# A minibinder for the NADH:ubiquinone oxidoreductase 30kDa subunit domain-containing protein from Chloroflexota

Target: MTTERNLLHAQSILGDLTTDWSQPAPDRYDAFVQPDNLVAVVTTLHQDRWGYLAAITGLDKGPEVGEFEVLYHFCADAAVLTLRVIIDRADPVMPSICGVMLYASPYERETGEMLGITFAGTPDDAWLFLPDDWQSEVFPLRKDAVLNGNGGGDA

Starting binder: DFIKRIRQRIKIFRDYKEDLEKRAKVYGKIAELVLKRMESRGNNPSDESKLISLADRVVFYREAAEER

Structure prediction before any mutation:
């Protein structure tokens, strides 16, 4: 009940900035956010002091679907709010939220280097994980990435 | 409240077990490539820092997947 009230409060303050709310678990709500609304959503949560950003997760839906999904997981006590953002795999650009929450920077950097997603306005795009001589067009978390020693047959 | 925040992160990932296992394997493979680079040309601060970061992510994703 306290968790549900926290989540209902988040839903109320986000209003039309969000769509397609769902409850995949008793303590978790998901909502879809258009990329153009992301900074406003995060700003609203920040100004309300609603929880904190616990993780950003980038998901590759594959070349046939042609979409990336970027998940912004916010936690407030036991409550989890997951903001789901769909972007075009062929032009994978997200707005950076570092202007609101500078501590998002490592998550944006990780997601960018691993999936090839550009976070427009991010303050630092240097690699955290990939070695300096990595092939710059190879994004290891993409479904069609060639990493496992099978060569070009692994797509 | 460090433990509380870790438990919340595990809760976040409970619906993404297959993705977490894939992430752990990918980060582990990259760590192996960084290690091979260090063996062939010697240590440097950049490779060492990246290996530490990769190892932390492998452990994190592997543990998160096992909690499910």
């Amino acid at each position: 009940m306290t968790t549900e009230r926290n989540l209902l409060h988040a839903q109320s303050i986000l209003g039309d900035l969000t769509t397609d709310w769902s409850q995949p678990a008793p303590d978790r709500y998901d909502a879809f956010v258009q990329p153009d609304n992301l900074v406003a959503v995060v700003t609203t949560l920040h100004q309300d002091r609603w929880g904190y950003l616990a993780a950003i997760t980038g998901l590759d839906k594959g070349p046939e679907v042609g979409e990336f999904e970027v998940l912004y997981h916010f936690c407030a006590d036991a409550a989890v709010l997951t903001l789901r953002v769909i972007i075009d795999r062929a032009d994978p650009v997200m707005p950076s939220i570092c202007g609101v929450m500078l501590y998002a920077s490592p998550y944006e950097r990780e997601t960018g280097e691993m999936l090839g997603i550009t976070f427009a306005g991010t303050p630092d795009d240097a690699w955290l994980f990939l070695p300096d001589d990595w092939q710059s067009e190879v994004f290891p978390l993409r479904k069609d990435a060639v990493l496992n020693g099978n060569g070009g047959g692994d797509a | 409240d460090f433990i509380k925040r870790i438990r919340q992160r595990i809760k976040i990932f409970r619906d993404y077990k297959e993705d977490l296992e894939k992430r752990a394997k990918v980060y582990g493979k990259i760590a192996e490539l960084v290690l091979k680079r260090m063996e062939s040309r010697g240590n440097n601060p950049s490779d060492e820092s990246k290996l530490i970061s990769l190892a932390d992510r492998v452990v994190f994703y592997r543990e998160a997947a096992e909690e499910r």

All structures and binding effects here were computed, not measured, and experiments might show otherwise.

## Round 1: K22E, K29R

The starting binder was the first reference, the best design so far. Its K22 grazed target L141, R142 and K143, while K29 lay against target L147 and hydrogen-bonded to its backbone. The pair was computed to be neutral and was not kept. E22 found no lasting partner, and R29 retained only the packing, suggesting that the backbone bond was dispensable.

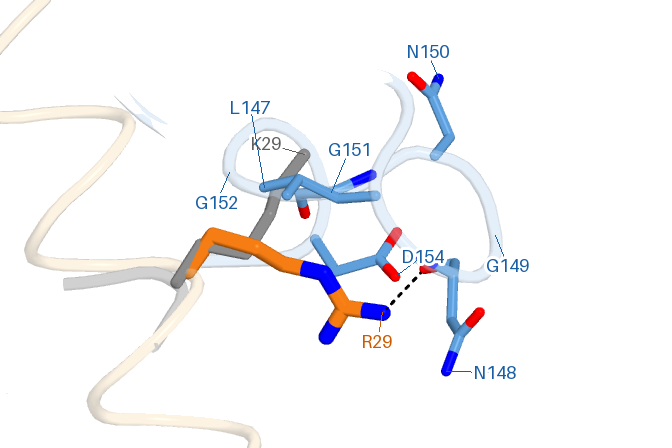
K29R near target L147 and N148, with the old side chain gray, the new one orange and target residues blue. In every panel, a dashed line is a polar contact in that particular model; the discussion ignores those that don't recur across predictions.

## Round 2: D19A, S46G

Binder D19 rested against target L59, and S46 hydrogen-bonded to target D132. Shortening both was expected to hurt binding. A19 hardly reached L59, and G46 lost its bond. Glycine may also have loosened helix 3.

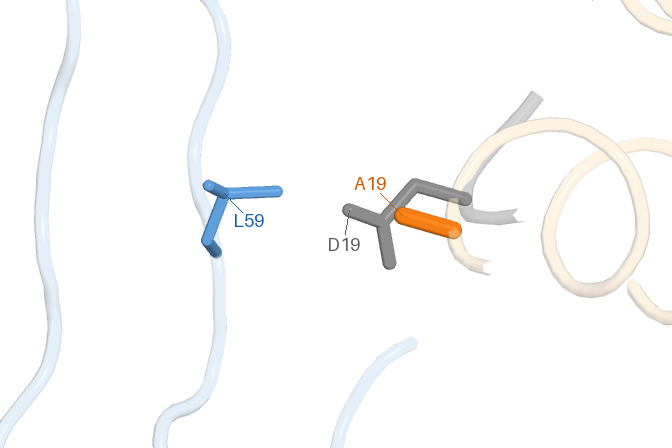
D19A beside target L59.

## Round 3: Q8E, D15Y, R37Q

Binder Q8 touched target C75 and hydrogen-bonded to Y52 and the D77 backbone. Binder D15 and R37 formed salt bridges with target R28 and D133, respectively. The predicted effect was negligible. E8 held only Y52, Y15 met target A25, and Q37 hydrogen-bonded to D133. A new bridge from binder R41 to target D132 may have offset the losses.

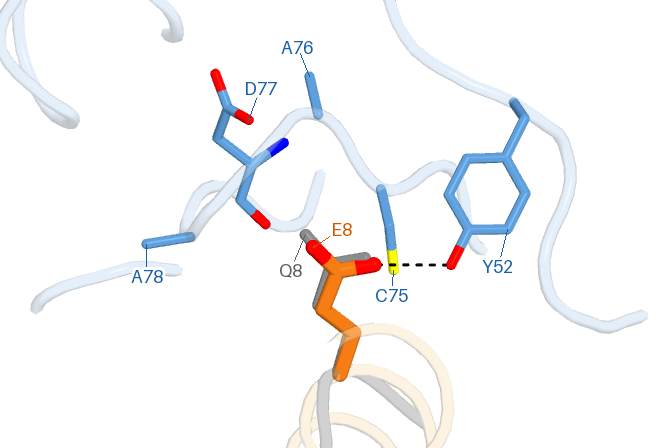
Q8E among target Y52, C75 and D77.

## Round 4: I12Y, Y27R

Binder I12 sat against target H73, C75 and V80. Binder Y27 contacted target M114 and F129 and hydrogen-bonded to E110. These replacements were computed to be strongly unfavorable. No reliable binding arrangement emerged. Tyrosine may have crowded the target's strands, or arginine may have suited the greasy M114 surface poorly.

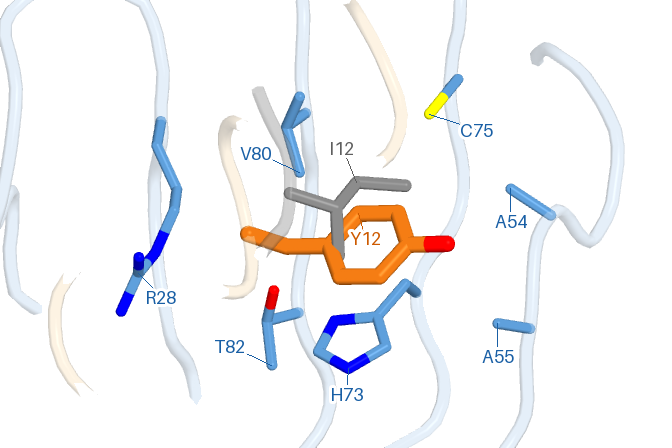
I12Y near target H73, C75 and V80.

## Round 5: I12F, D15R, K29R

This round revisited binder I12 on the target's strands, D15 paired with target R28, and K29 on target L147. Predicted binding stayed about level. F12 touched only target H73, and R29 stayed on L147. R15 bridged to target D30, though close to positively charged R84. Position 12 evidently could accept a ring, so size alone seemed a poor explanation for round 4.

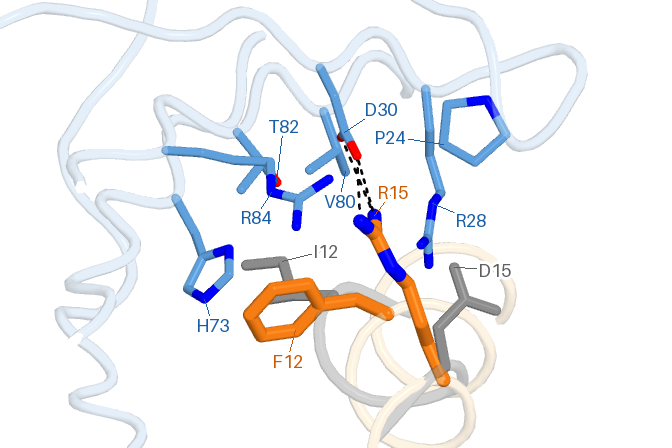
I12F and D15R near target R28, D30, H73 and R84.

## Round 6: R23W, I30K, R57W

Binder R23 touched target L141 and hydrogen-bonded to the G58 backbone. Binder I30 nestled among target M114, L130, W134 and P140, while binder R57 met target E110 and F129. The combination was expected to hurt severely. The binder could not be placed with confidence. Burying lysine's charge in a hydrophobic pocket was a plausible cause, as was losing the arginines' polar contacts.

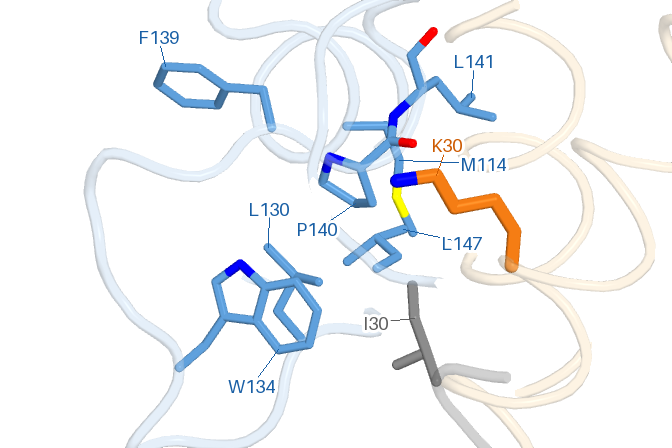
I30K, overlaid on the earlier design's pose, among target M114, L130, W134 and P140.

## Round 7: I30V, Y61R

Binder I30 occupied that same pocket, and Y61 hydrogen-bonded to target E110. The computed result was very unfavorable. V30 no longer reached target M114, and R61 had no stable partner. Valine perhaps left the pocket underfilled, although its effect was not isolated.

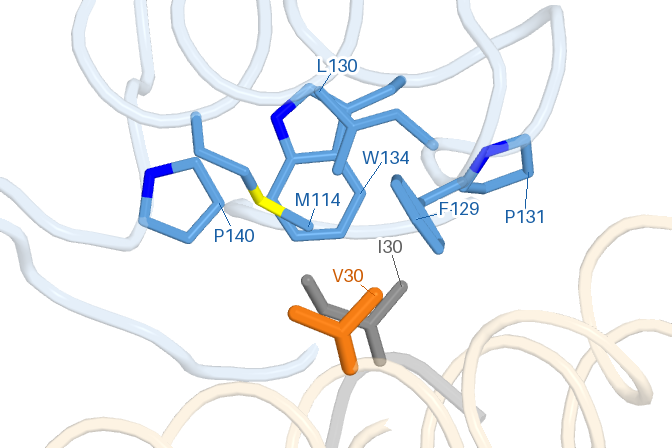
I30V among target M114, L130, W134 and P140.

## Round 8: D15Y, L54M

Binder D15 paired with target R28, and L54 leaned on target F129. Together the replacements were expected to hurt. Y15 traded the salt bridge for target A25, while M54 stayed on F129. Round 3 had tolerated D15Y, so either methionine fitted less well or the earlier companions had compensated.

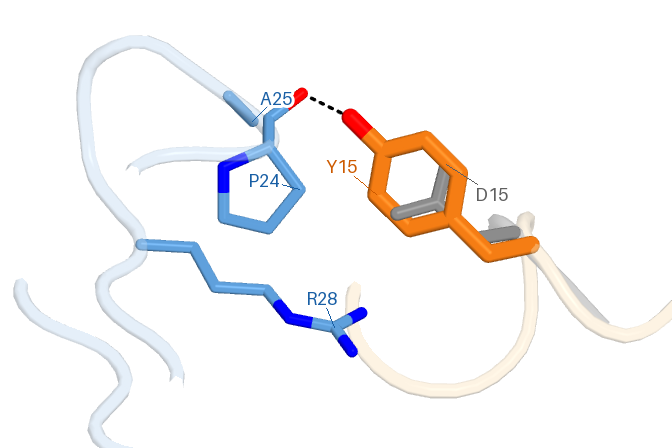
D15Y near target A25 and R28.

## Round 9: R23M, V26I, R37F

Binder R23 engaged target G58 and L141, V26 touched target P140, L141 and L147, and R37 bridged to target D133. This more hydrophobic set was computed to be unfavorable. I26 preserved its contacts, but M23 lost the G58 hydrogen bond and F37 exchanged D133 for target P131. Nonpolar contact apparently could not repay the lost polar interactions.

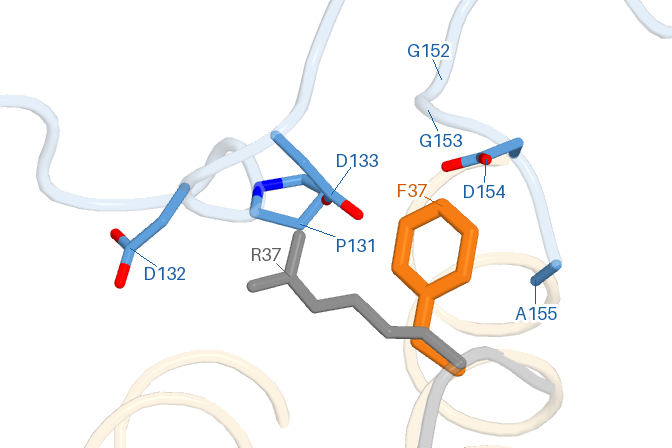
R37F beside target P131, D132 and D133.

## Round 10: K29M, I30F

Binder K29 held target L147, and I30 filled the pocket between target M114 and W134. The pair was expected to hurt binding. M29 moved to target W134 and G149, and F30 added target P131. The binder shifted, pulling its V26 off L147 and its L33 off W134. The ring may have been too bulky for the original seating.

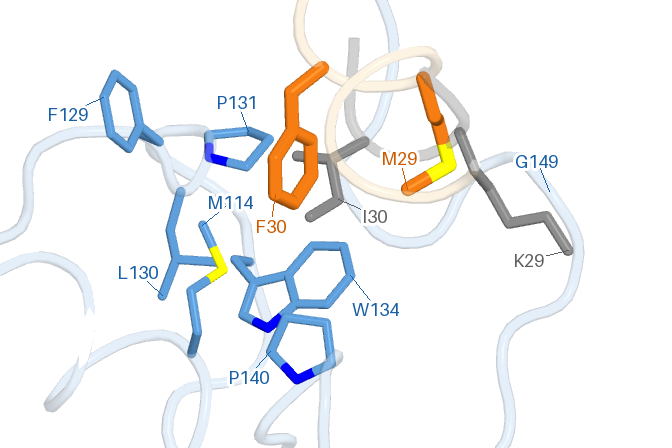
I30F and K29M near target M114, P131, W134 and G149.

## Round 11: Y27E, R37K

Binder Y27 touched target E110, M114 and F129, and R37 paired with target D133. The replacements were computed to be favorable, and both entered the reference. K37 bridged to target D132 and D133, while E27 kept M114 but sat near the like-charged E110. Elsewhere, binder F13, Y16 and K22 gained contacts with target A55, H73 and the L141 backbone, respectively. These gains may have outweighed the repulsion, though E27's own contacts did not explain the improvement.

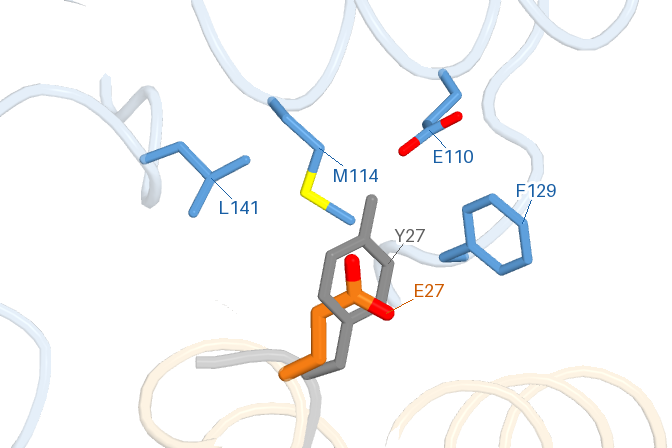
Y27E near target E110, M114 and F129.

## Round 12: K11E, K37N

Binder K11 bridged to target D27 and hydrogen-bonded to the A78 backbone, while K37 engaged target D132 and D133. The computed effect was neutral, so the reference stood. E11 only brushed target R28, and N37 hydrogen-bonded to D133. As in round 3, a neutral polar side chain seemed adequate at position 37.

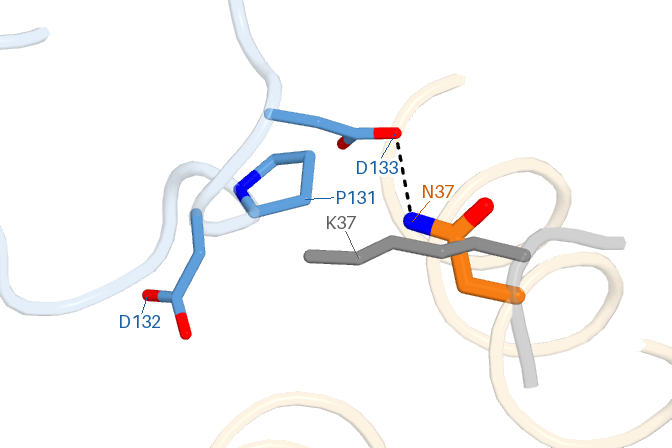
K37N beside target D132 and D133.

## Round 13: R9V, K11W

Binder R9 hydrogen-bonded to the target A54 backbone, and K11 held target D27 and A78. This pair was expected to hurt. Both new side chains merely skimmed the target, and binder F13 and Y16 lost target A55 and H73. Since round 12 had tolerated losing K11's bonds, the missing A54 bond or tryptophan's bulk seemed likelier causes.

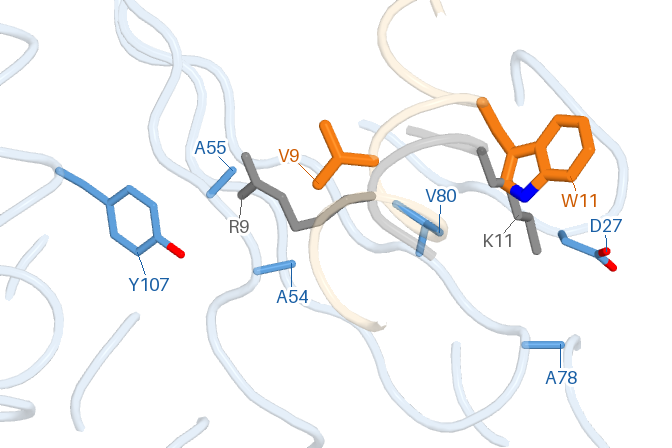
K11W and R9V near target D27, A54, A55 and A78.

## Round 14: Q8D, K29R

Binder Q8 contacted target Y52, C75 and D77, while K29 now only grazed target L147 and N148. The pair was expected to help and was carried forward. D8 retained the Y52 hydrogen bond and C75 contact, and binder K4 took up the D77 backbone. R29 lay along L147 and hydrogen-bonded to the N148 backbone. Arginine's reach may have mattered here, although K29R had appeared in two neutral rounds.

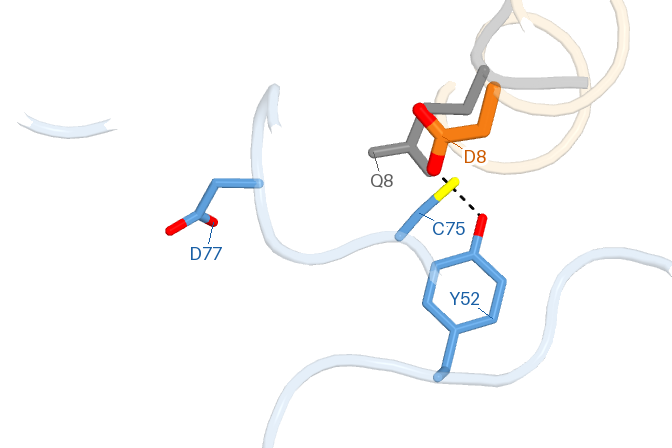
Q8D among target Y52, C75 and D77.

## Round 15: Y16I, R29K, D47E

Binder Y16 lay against target L71 and H73, R29 held target L147 and N148, and D47 had no persistent partner. The set was computed to be highly unfavorable. I16 touched target T57 instead, K29 scarcely reached its loop, and E47 approached the acidic target D132 and D133. Lost packing and charge repulsion probably combined.

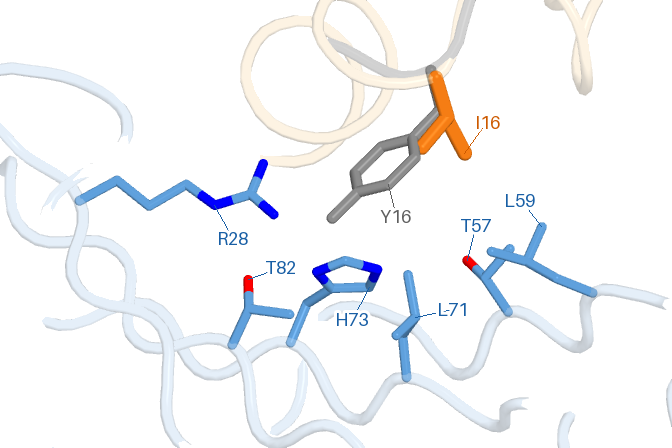
Y16I near target T57, L71 and H73.

## Round 16: V26Y, K50W

Binder V26 fitted against target P140, L141 and L147. Binder K50 ran along target L128, F129 and L130, hydrogen-bonding to the L130 backbone. Introducing both aromatics was expected to hurt greatly. The modelled complex had no trustworthy arrangement. Either ring might have been too large for these close contacts.

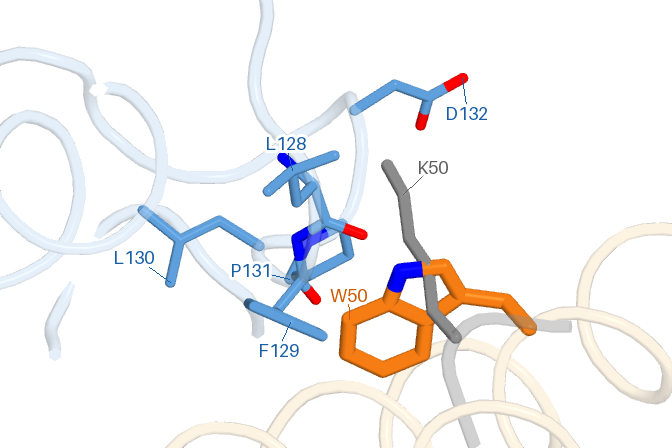
K50W, overlaid on the earlier design's pose, near target L128, F129 and L130.

## Round 17: K22L, R29Q, L54N

Binder K22 and R29 hydrogen-bonded to the backbones of target L141 and N148, and L54 covered target F129. The computed outcome was sharply unfavorable. The binder's position became uncertain. Leucine cannot form a side-chain hydrogen bond, and asparagine would cover F129 poorly, but neither could be singled out.

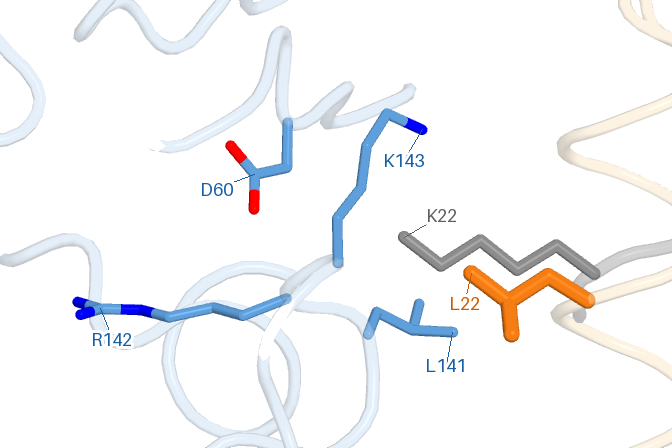
K22L beside target L141, R142 and K143.

## Round 18: R9Q, I30L, S46R

Binder R9 bonded to the target A54 backbone, I30 occupied the hydrophobic pocket, and S46 no longer had a regular partner. The three were expected to help, and all were kept. Q9 preserved the A54 bond and added one to target Y107. L30 touched target M114, L130 and W134, though not P140, and R46 bridged to target D132. The new polar bonds plausibly contributed, with leucine maintaining the pocket's filling.

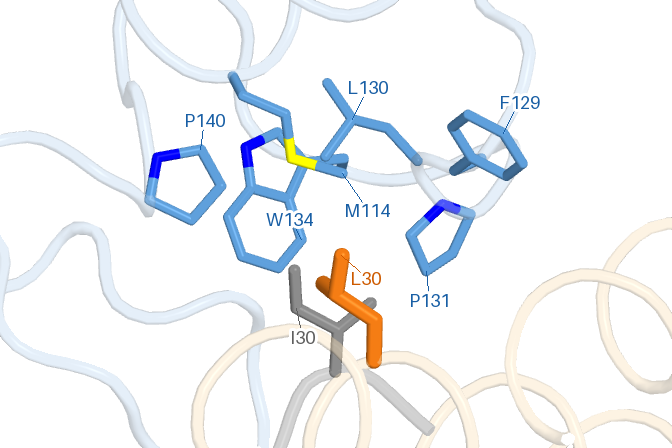
I30L among target M114, L130, W134 and P140.

## What the target wants

The round 18 design was the best overall, with a confidently modelled interface and predicted binding far better than at the start. It carried Q8D, R9Q, Y27E, K29R, I30L, R37K and S46R.

Final binder: DFIKRIRDQIKIFRDYKEDLEKRAKVEGRLAELVLKKMESRGNNPRDESKLISLADRVVFYREAAEER

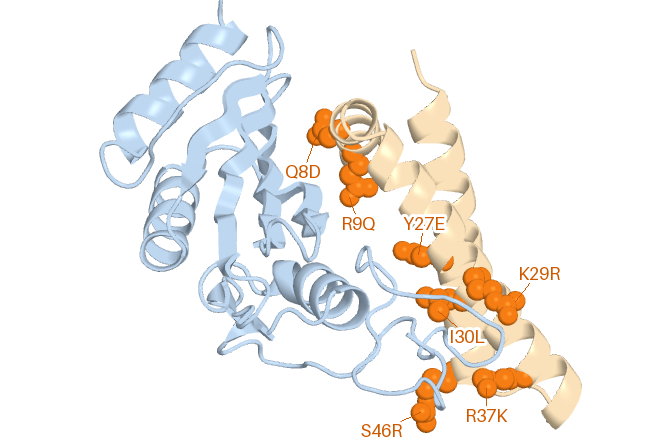
The final complex, with the target pale blue, the binder pale orange and side chains differing from the start as orange spheres.

Because replacements always came in groups, individual preferences remained inferences. The predictions favored a hydrophobic center: leucine or isoleucine at binder position 30 against target M114, L130 and W134, a compact aliphatic residue at 26 on target P140 and L141, and leucine at 54 on target F129. Binder I12 and Y16 covered the target's strands around H73.

Around this center, they favored hydrogen-bonding side chains at binder positions 8 and 9, and long basic ones at 22, 23, 29 and 50 that reached the target's backbone. Binder K37 and R46 complemented the acidic target D132 and D133, while binder R23 and R57 paired with target E110. Glutamate at binder position 27 was accepted despite that nearby charge.

The predictions argued against sets that placed a smaller, aromatic or charged residue at binder position 30, bulky rings at 26 and 50, nonpolar residues at 9 or 23, or more negative charge close to target D132 and D133.